# Minibinder mutations against a Maricaulis STAS/SEC14 domain-containing protein

Target, a STAS/SEC14 domain-containing protein from Maricaulis: MPVILEAGSPASLLLVRFSGTLAPDGAAEDLARISEESAGYSALLADWREAEIALSTIEFMSLTDDWFRMPAARLKAAHIFHAERHKDQAMLFQTKGFLVGGQFRVFSEYGEARSWLDAWTGPRA

Starting minibinder: ERAVTKEELLEAMKGLSPSMLKAFFIVLGYEIEKGQRKYKSPRAFERFYRKLMRKFVEHLNLMK

All structures and changes in binding here are computed predictions, not measurements.

## Step 1: Lys55 to Tyr

Binder Lys55, in helix 3, packs against target Leu99. Tyrosine ranks far lower than the baseline (the best design so far, here the starting one) and is dropped. The variant has no reliable pose, perhaps because a rigid ring fits poorly where lysine's flexible chain lies.

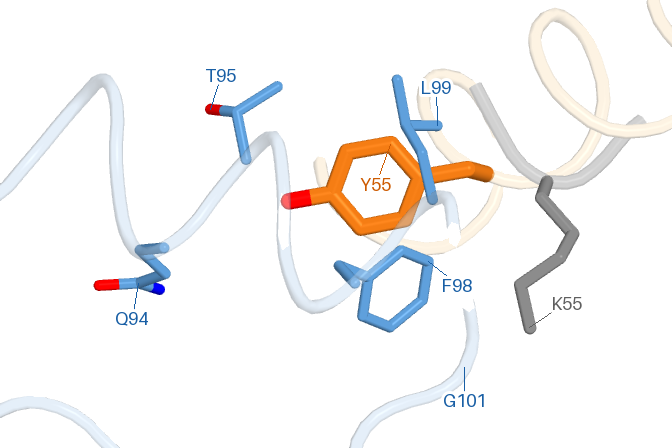
Lys55 (gray) to Tyr (orange), overlaid on the earlier pose, with target residues in blue, including Phe98 and Leu99. Here and below, any dashes link polar atoms that lie close in one sampled model; some don't hold up in repeat predictions, and the text doesn't count them.

## Step 2: Val27 to Ser

In binder helix 2, Val27 sits against target Met61, Leu92, Thr95 and Lys96. Serine is predicted to impair binding, so valine stays. In a different pose, Ser27 touches Met61 and hydrogen-bonds to Lys96, which probably cannot make up for the lost nonpolar packing.

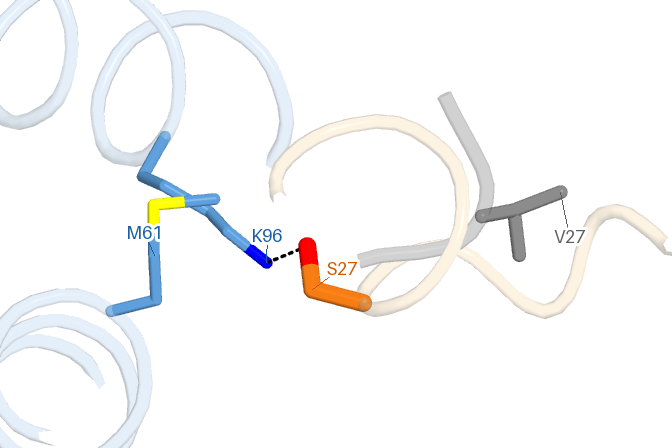
Val27 to Ser near target Met61 and Lys96, with the old binder overlaid on the new pose.

## Step 3: Tyr30 to Gln

Tyr30, also in helix 2, rests on target Met61 and Asp65 and hydrogen-bonds to the latter. The predicted effect of glutamine is strongly negative, and it is discarded. No dependable pose emerges, suggesting that an amide cannot replace the ring's broad packing surface.

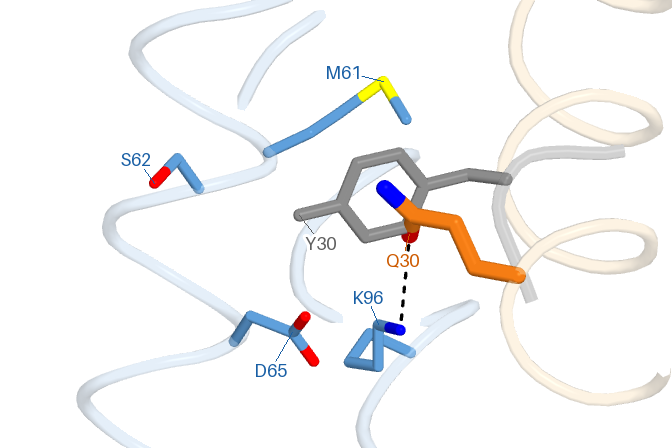
Tyr30 to Gln, with target Met61, Ser62, Asp65 and Lys96.

## Step 4: Met63 to Leu

Met63, at the end of helix 3, contacts target Gln94. Predicted affinity is lower with leucine, so methionine remains. Leu63 only grazes Gln94, possibly for lack of reach, and binder Tyr30 loses its hydrogen bond to target Asp65.

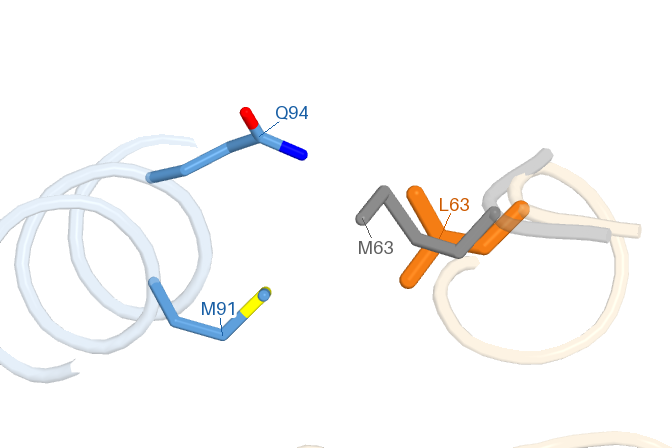
Met63 to Leu beside target Met91 and Gln94.

## Step 5: His59 to Tyr

From helix 3, His59 packs against target Gln94, Thr95 and Phe98 and hydrogen-bonds to Thr95. Tyrosine is predicted to improve binding and enters the baseline.

Tyr59 keeps the packing on Thr95 and Phe98 and hydrogen-bonds to both Gln94 and Thr95. A longer ring with a polar tip seems to suit this partly polar surface. Elsewhere, binder Ile26 gains contact with target Thr57, and binder Glu31 with target Leu99.

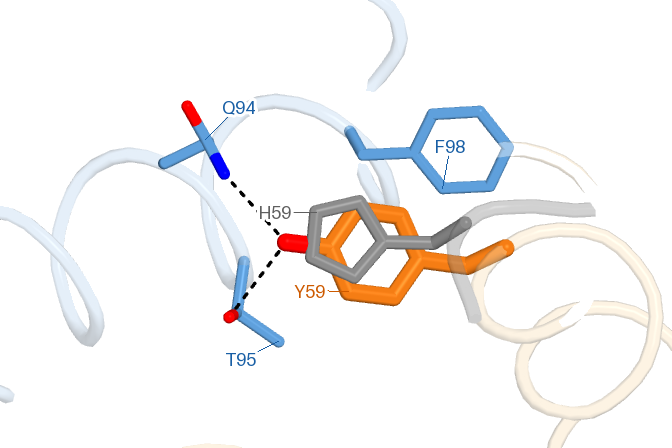
His59 to Tyr, with target Gln94, Thr95 and Phe98.

## Step 6: Phe56 to Asp

Phe56 in helix 3 lies against target Leu99. Aspartate is computed to be highly unfavorable and is not kept. The complex has no trustworthy pose, plausibly because a short, charged group is a poor partner for leucine.

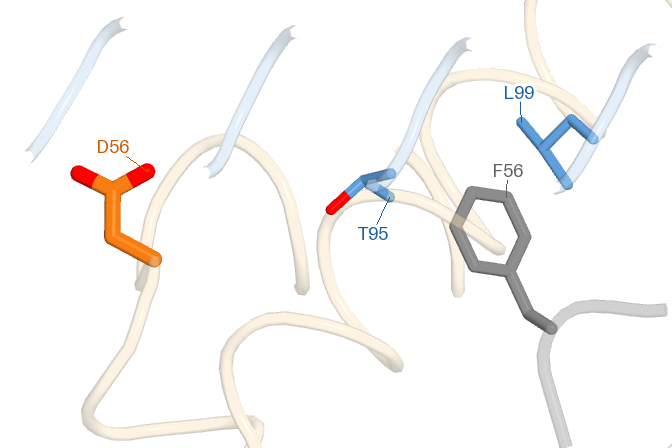
Phe56 to Asp, overlaid on the earlier pose, near target Thr95 and Leu99.

## Step 7: Ser19 to Arg

Ser19, early in helix 2, only brushes target Lys87 and Met91. The arginine variant ranks higher and becomes the baseline.

Arg19 forms a salt bridge with target Asp88 and packs against Lys87 despite their like charges. Binder Phe24 picks up packing on target Met91 and Thr95, as does Val27 on target Lys96, while Glu31 leaves target Leu99. The gain could come from these contacts or simply from replacing serine, a weak helix former.

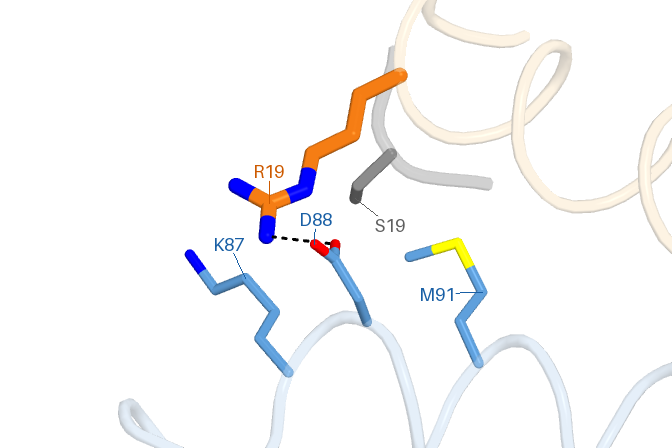
Ser19 to Arg, with target Lys87, Asp88 and Met91.

## Step 8: Lys55 to Asn

Binder Lys55 leans on target Leu99. With asparagine, predicted affinity is much lower, and the baseline stands. Asn55 hardly reaches target Phe98 or Leu99, and is probably too short and polar to cover them.

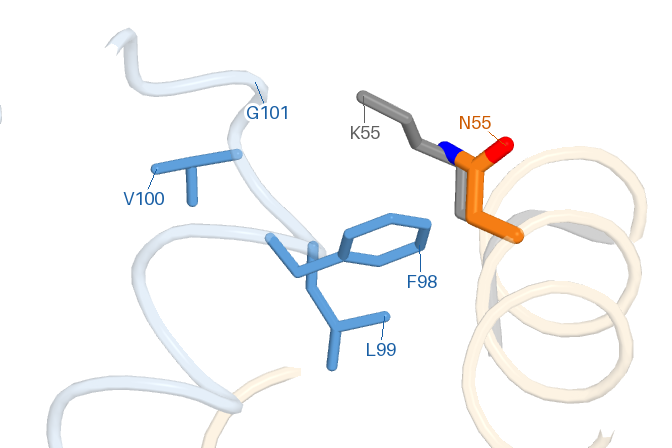
Lys55 to Asn beside target Phe98, Leu99, Val100 and Gly101.

## Step 9: Phe24 to Ala

Phe24 in helix 2 packs against target Met91 and Thr95. The predicted effect of alanine is positive, and the mutation is carried forward.

Ala24 makes only faint contact with Thr95, while binder Arg19 now packs on Met91. The contacts do not fully explain the gain, though removing the ring may let the helix settle more comfortably.

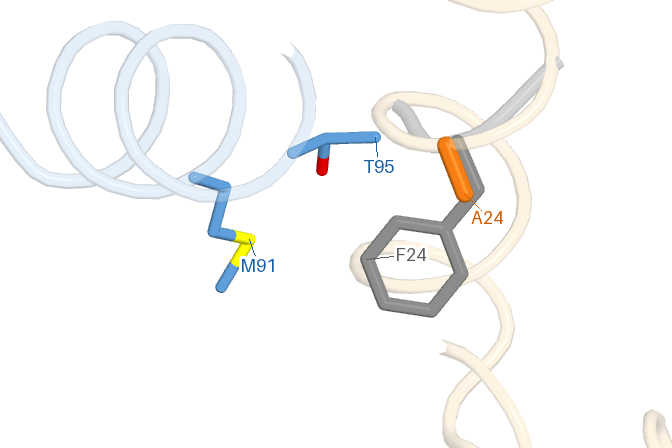
Phe24 to Ala near target Met91 and Thr95.

## Step 10: Lys55 to His

In the current baseline, Lys55 contacts both Phe98 and Leu99 of the target. Histidine ranks much lower and is set aside. It scarcely touches either residue, so a polar ring appears to be a poor substitute for lysine's aliphatic stem.

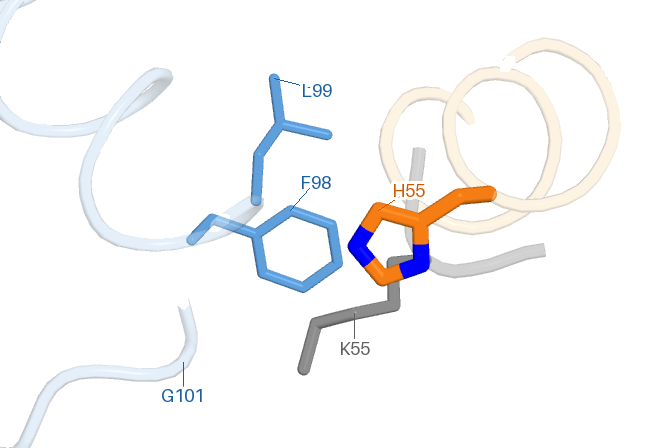
Lys55 to His, with target Phe98, Leu99 and Gly101.

## Step 11: Glu31 to Asn

Glu31 in helix 2 packs against target Lys96 and forms a salt bridge with it, while lying near the like-charged target Asp65. Asparagine is predicted to impair binding severely, so glutamate stays.

Asn31 has no stable target contact, the pose shifts, and binder Lys34 stops packing on Asp65. The salt bridge likely helps hold this helix in place.

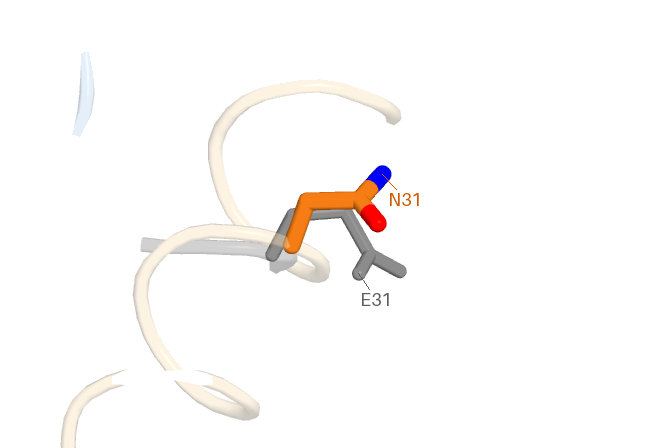
Glu31 to Asn, with the old binder overlaid on the new pose and no target residue near enough to draw.

## Step 12: Glu58 to His

Glu58 in helix 3 touches target Phe98. Histidine leaves predicted affinity about the same and is not adopted. His58 also packs on Phe98, and binder Lys55 gains a hydrogen bond to the backbone of target Leu99. The negative charge seems dispensable here.

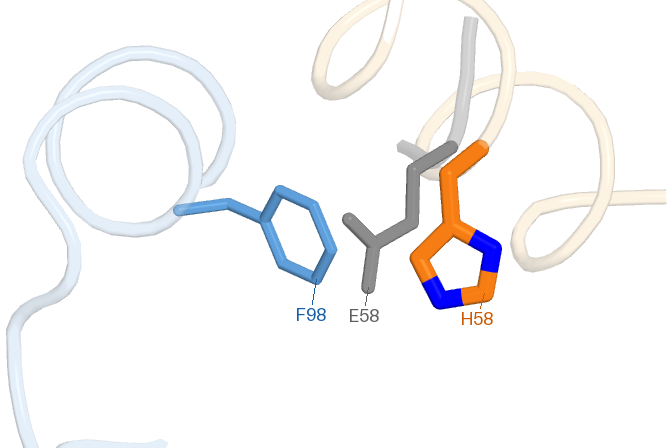
Glu58 to His next to target Phe98.

## Step 13: Glu31 to Ile

Isoleucine replaces the binder glutamate that pairs with target Lys96. The mutation is computed to be very unfavorable and is dropped. Ile31 finds no lasting contact, the pose moves, and binder Lys34 again loses its packing on target Asp65. Nonpolar bulk apparently cannot stand in for the charge pair.

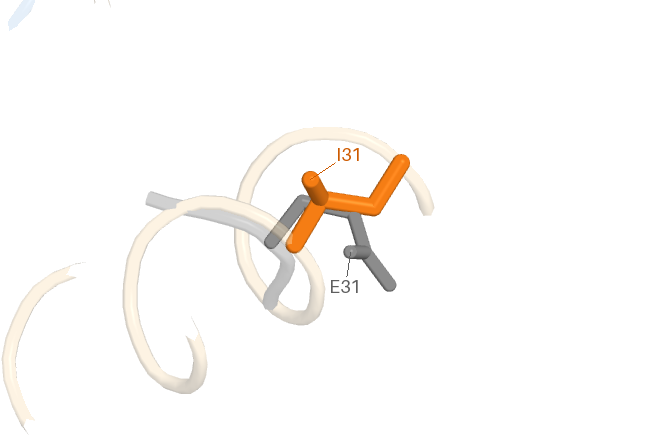
Glu31 to Ile, with the old binder overlaid on the new pose and no target residue within drawing range.

## Step 14: Lys55 to Leu

Here leucine takes the place of Lys55, which rests on target Phe98 and Leu99. The variant ranks about level with the baseline, which is retained. Leu55 packs on Leu99, and binder Tyr59 gains a hydrogen bond to the backbone of target Thr95. This suggests that lysine's hydrocarbon portion matters more than its charge.

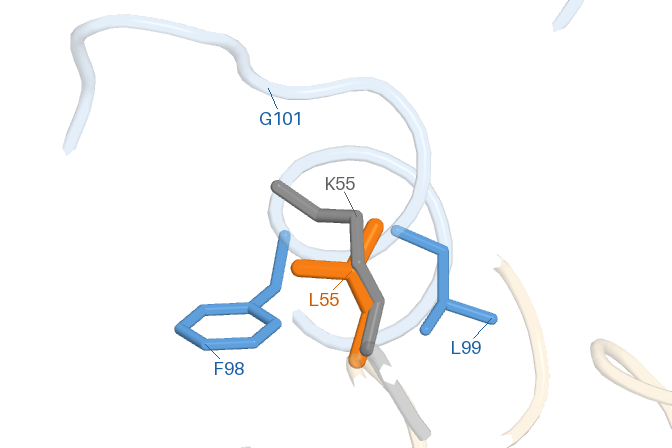
Lys55 to Leu beside target Phe98, Leu99 and Gly101.

## Step 15: Glu31 to Val

Binder Glu31, the salt-bridge partner of target Lys96, becomes valine. The predicted effect is strongly negative, and glutamate is kept. No reliable pose is found. Like asparagine and isoleucine, valine is shorter and uncharged, which may explain their shared outcome.

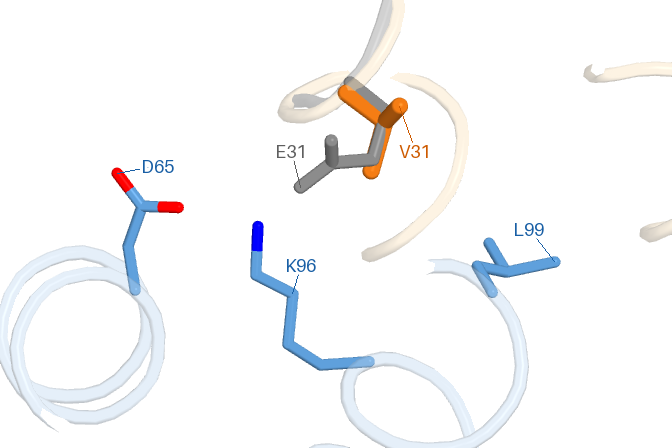
Glu31 to Val, overlaid on the earlier pose, with target Asp65, Lys96 and Leu99.

## Step 16: Phe56 to Ser

Serine replaces the binder's Phe56 ring, which packs on target Leu99. Predicted affinity is far lower, leaving the baseline unchanged.

Ser56 only skims Leu99 and the pose shifts, with binder Leu52 losing target Leu99 and binder Met20 losing target Met91. Together with the aspartate result, this points to a need for nonpolar bulk.

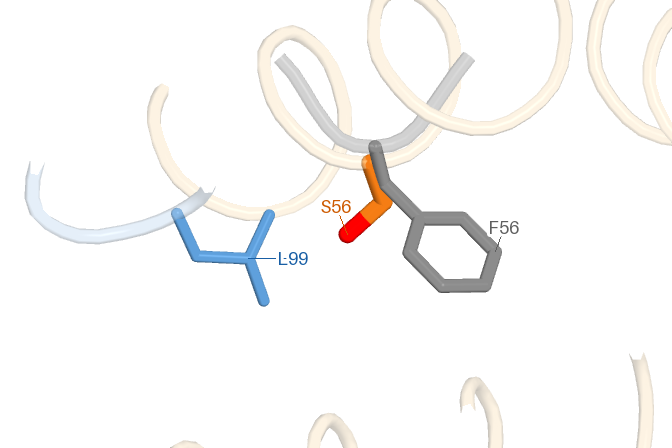
Phe56 to Ser near target Leu99.

## Step 17: Lys55 to Met

Lys55, against target Phe98 and Leu99, changes to methionine. The predicted effect is roughly neutral, so lysine remains. Met55 packs on Leu99, and binder Ile26 makes contact with target Thr57. As with leucine, a nonpolar chain without a ring seems sufficient.

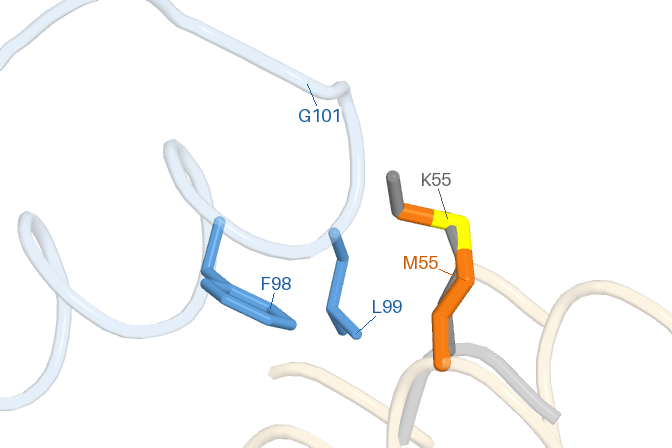
Lys55 to Met, with target Phe98, Leu99 and Gly101.

## Step 18: Arg19 to Ala

Binder Arg19 packs on target Lys87 and Met91 and forms a salt bridge with Asp88. Alanine ranks about the same, and the baseline keeps arginine.

Ala19 retains only a slight contact with Met91, so the salt bridge appears unnecessary in this background. Both residues favor helices more than serine does, which might account for the earlier gain.

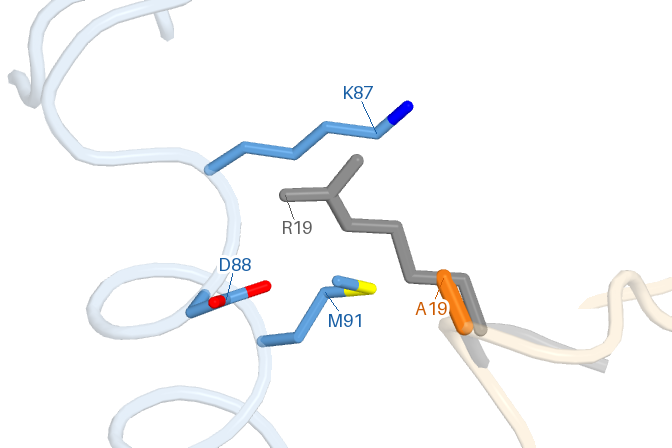
Arg19 to Ala near target Lys87, Asp88 and Met91.

## Final design: Ser19 to Arg, Phe24 to Ala and His59 to Tyr

The best design carries these three mutations, ranks far higher than the start and has a confidently predicted interface.

Final sequence: ERAVTKEELLEAMKGLSPRMLKAAFIVLGYEIEKGQRKYKSPRAFERFYRKLMRKFVEYLNLMK

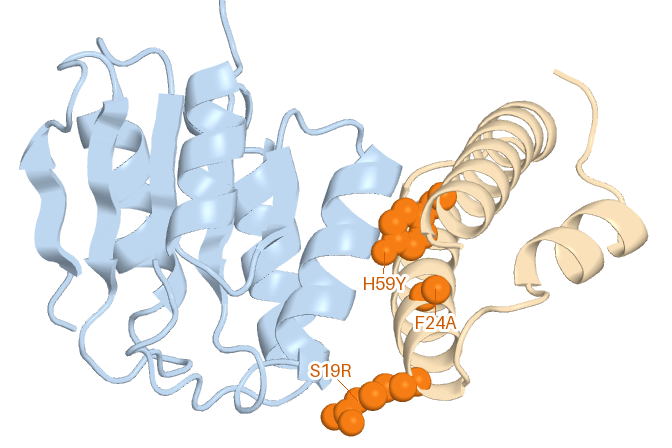
The final complex, with the target in pale blue, the binder in pale orange and the mutated side chains as orange spheres.

## What the predictions favor against this target

The modelled interface centers on the target helix spanning Met91 to Leu99, together with nearby Met61 and Asp65. In binder helix 2, the predictions favor nonpolar Val27 among target Met61, Leu92, Thr95 and Lys96, aromatic Tyr30 over Met61 and Asp65, and acidic Glu31 opposite Lys96. Binder Lys34 pairs with target Asp65, though it is not mutated here. At position 24, small alanine is preferred to phenylalanine.

In helix 3, they favor covering target Leu99 with bulky Phe56 and an aliphatic chain at 55, whether lysine, leucine or methionine. Tyr59 combines packing on target Phe98 with hydrogen bonds to Gln94 and Thr95, and methionine is preferred to leucine at 63. Binder positions 19 and 58 look more permissive, accepting arginine or alanine and glutamate or histidine, respectively.

The predictions argue against serine at binder position 27, glutamine at 30, short uncharged residues at 31, rings or a short amide at 55, and small polar or acidic residues at 56.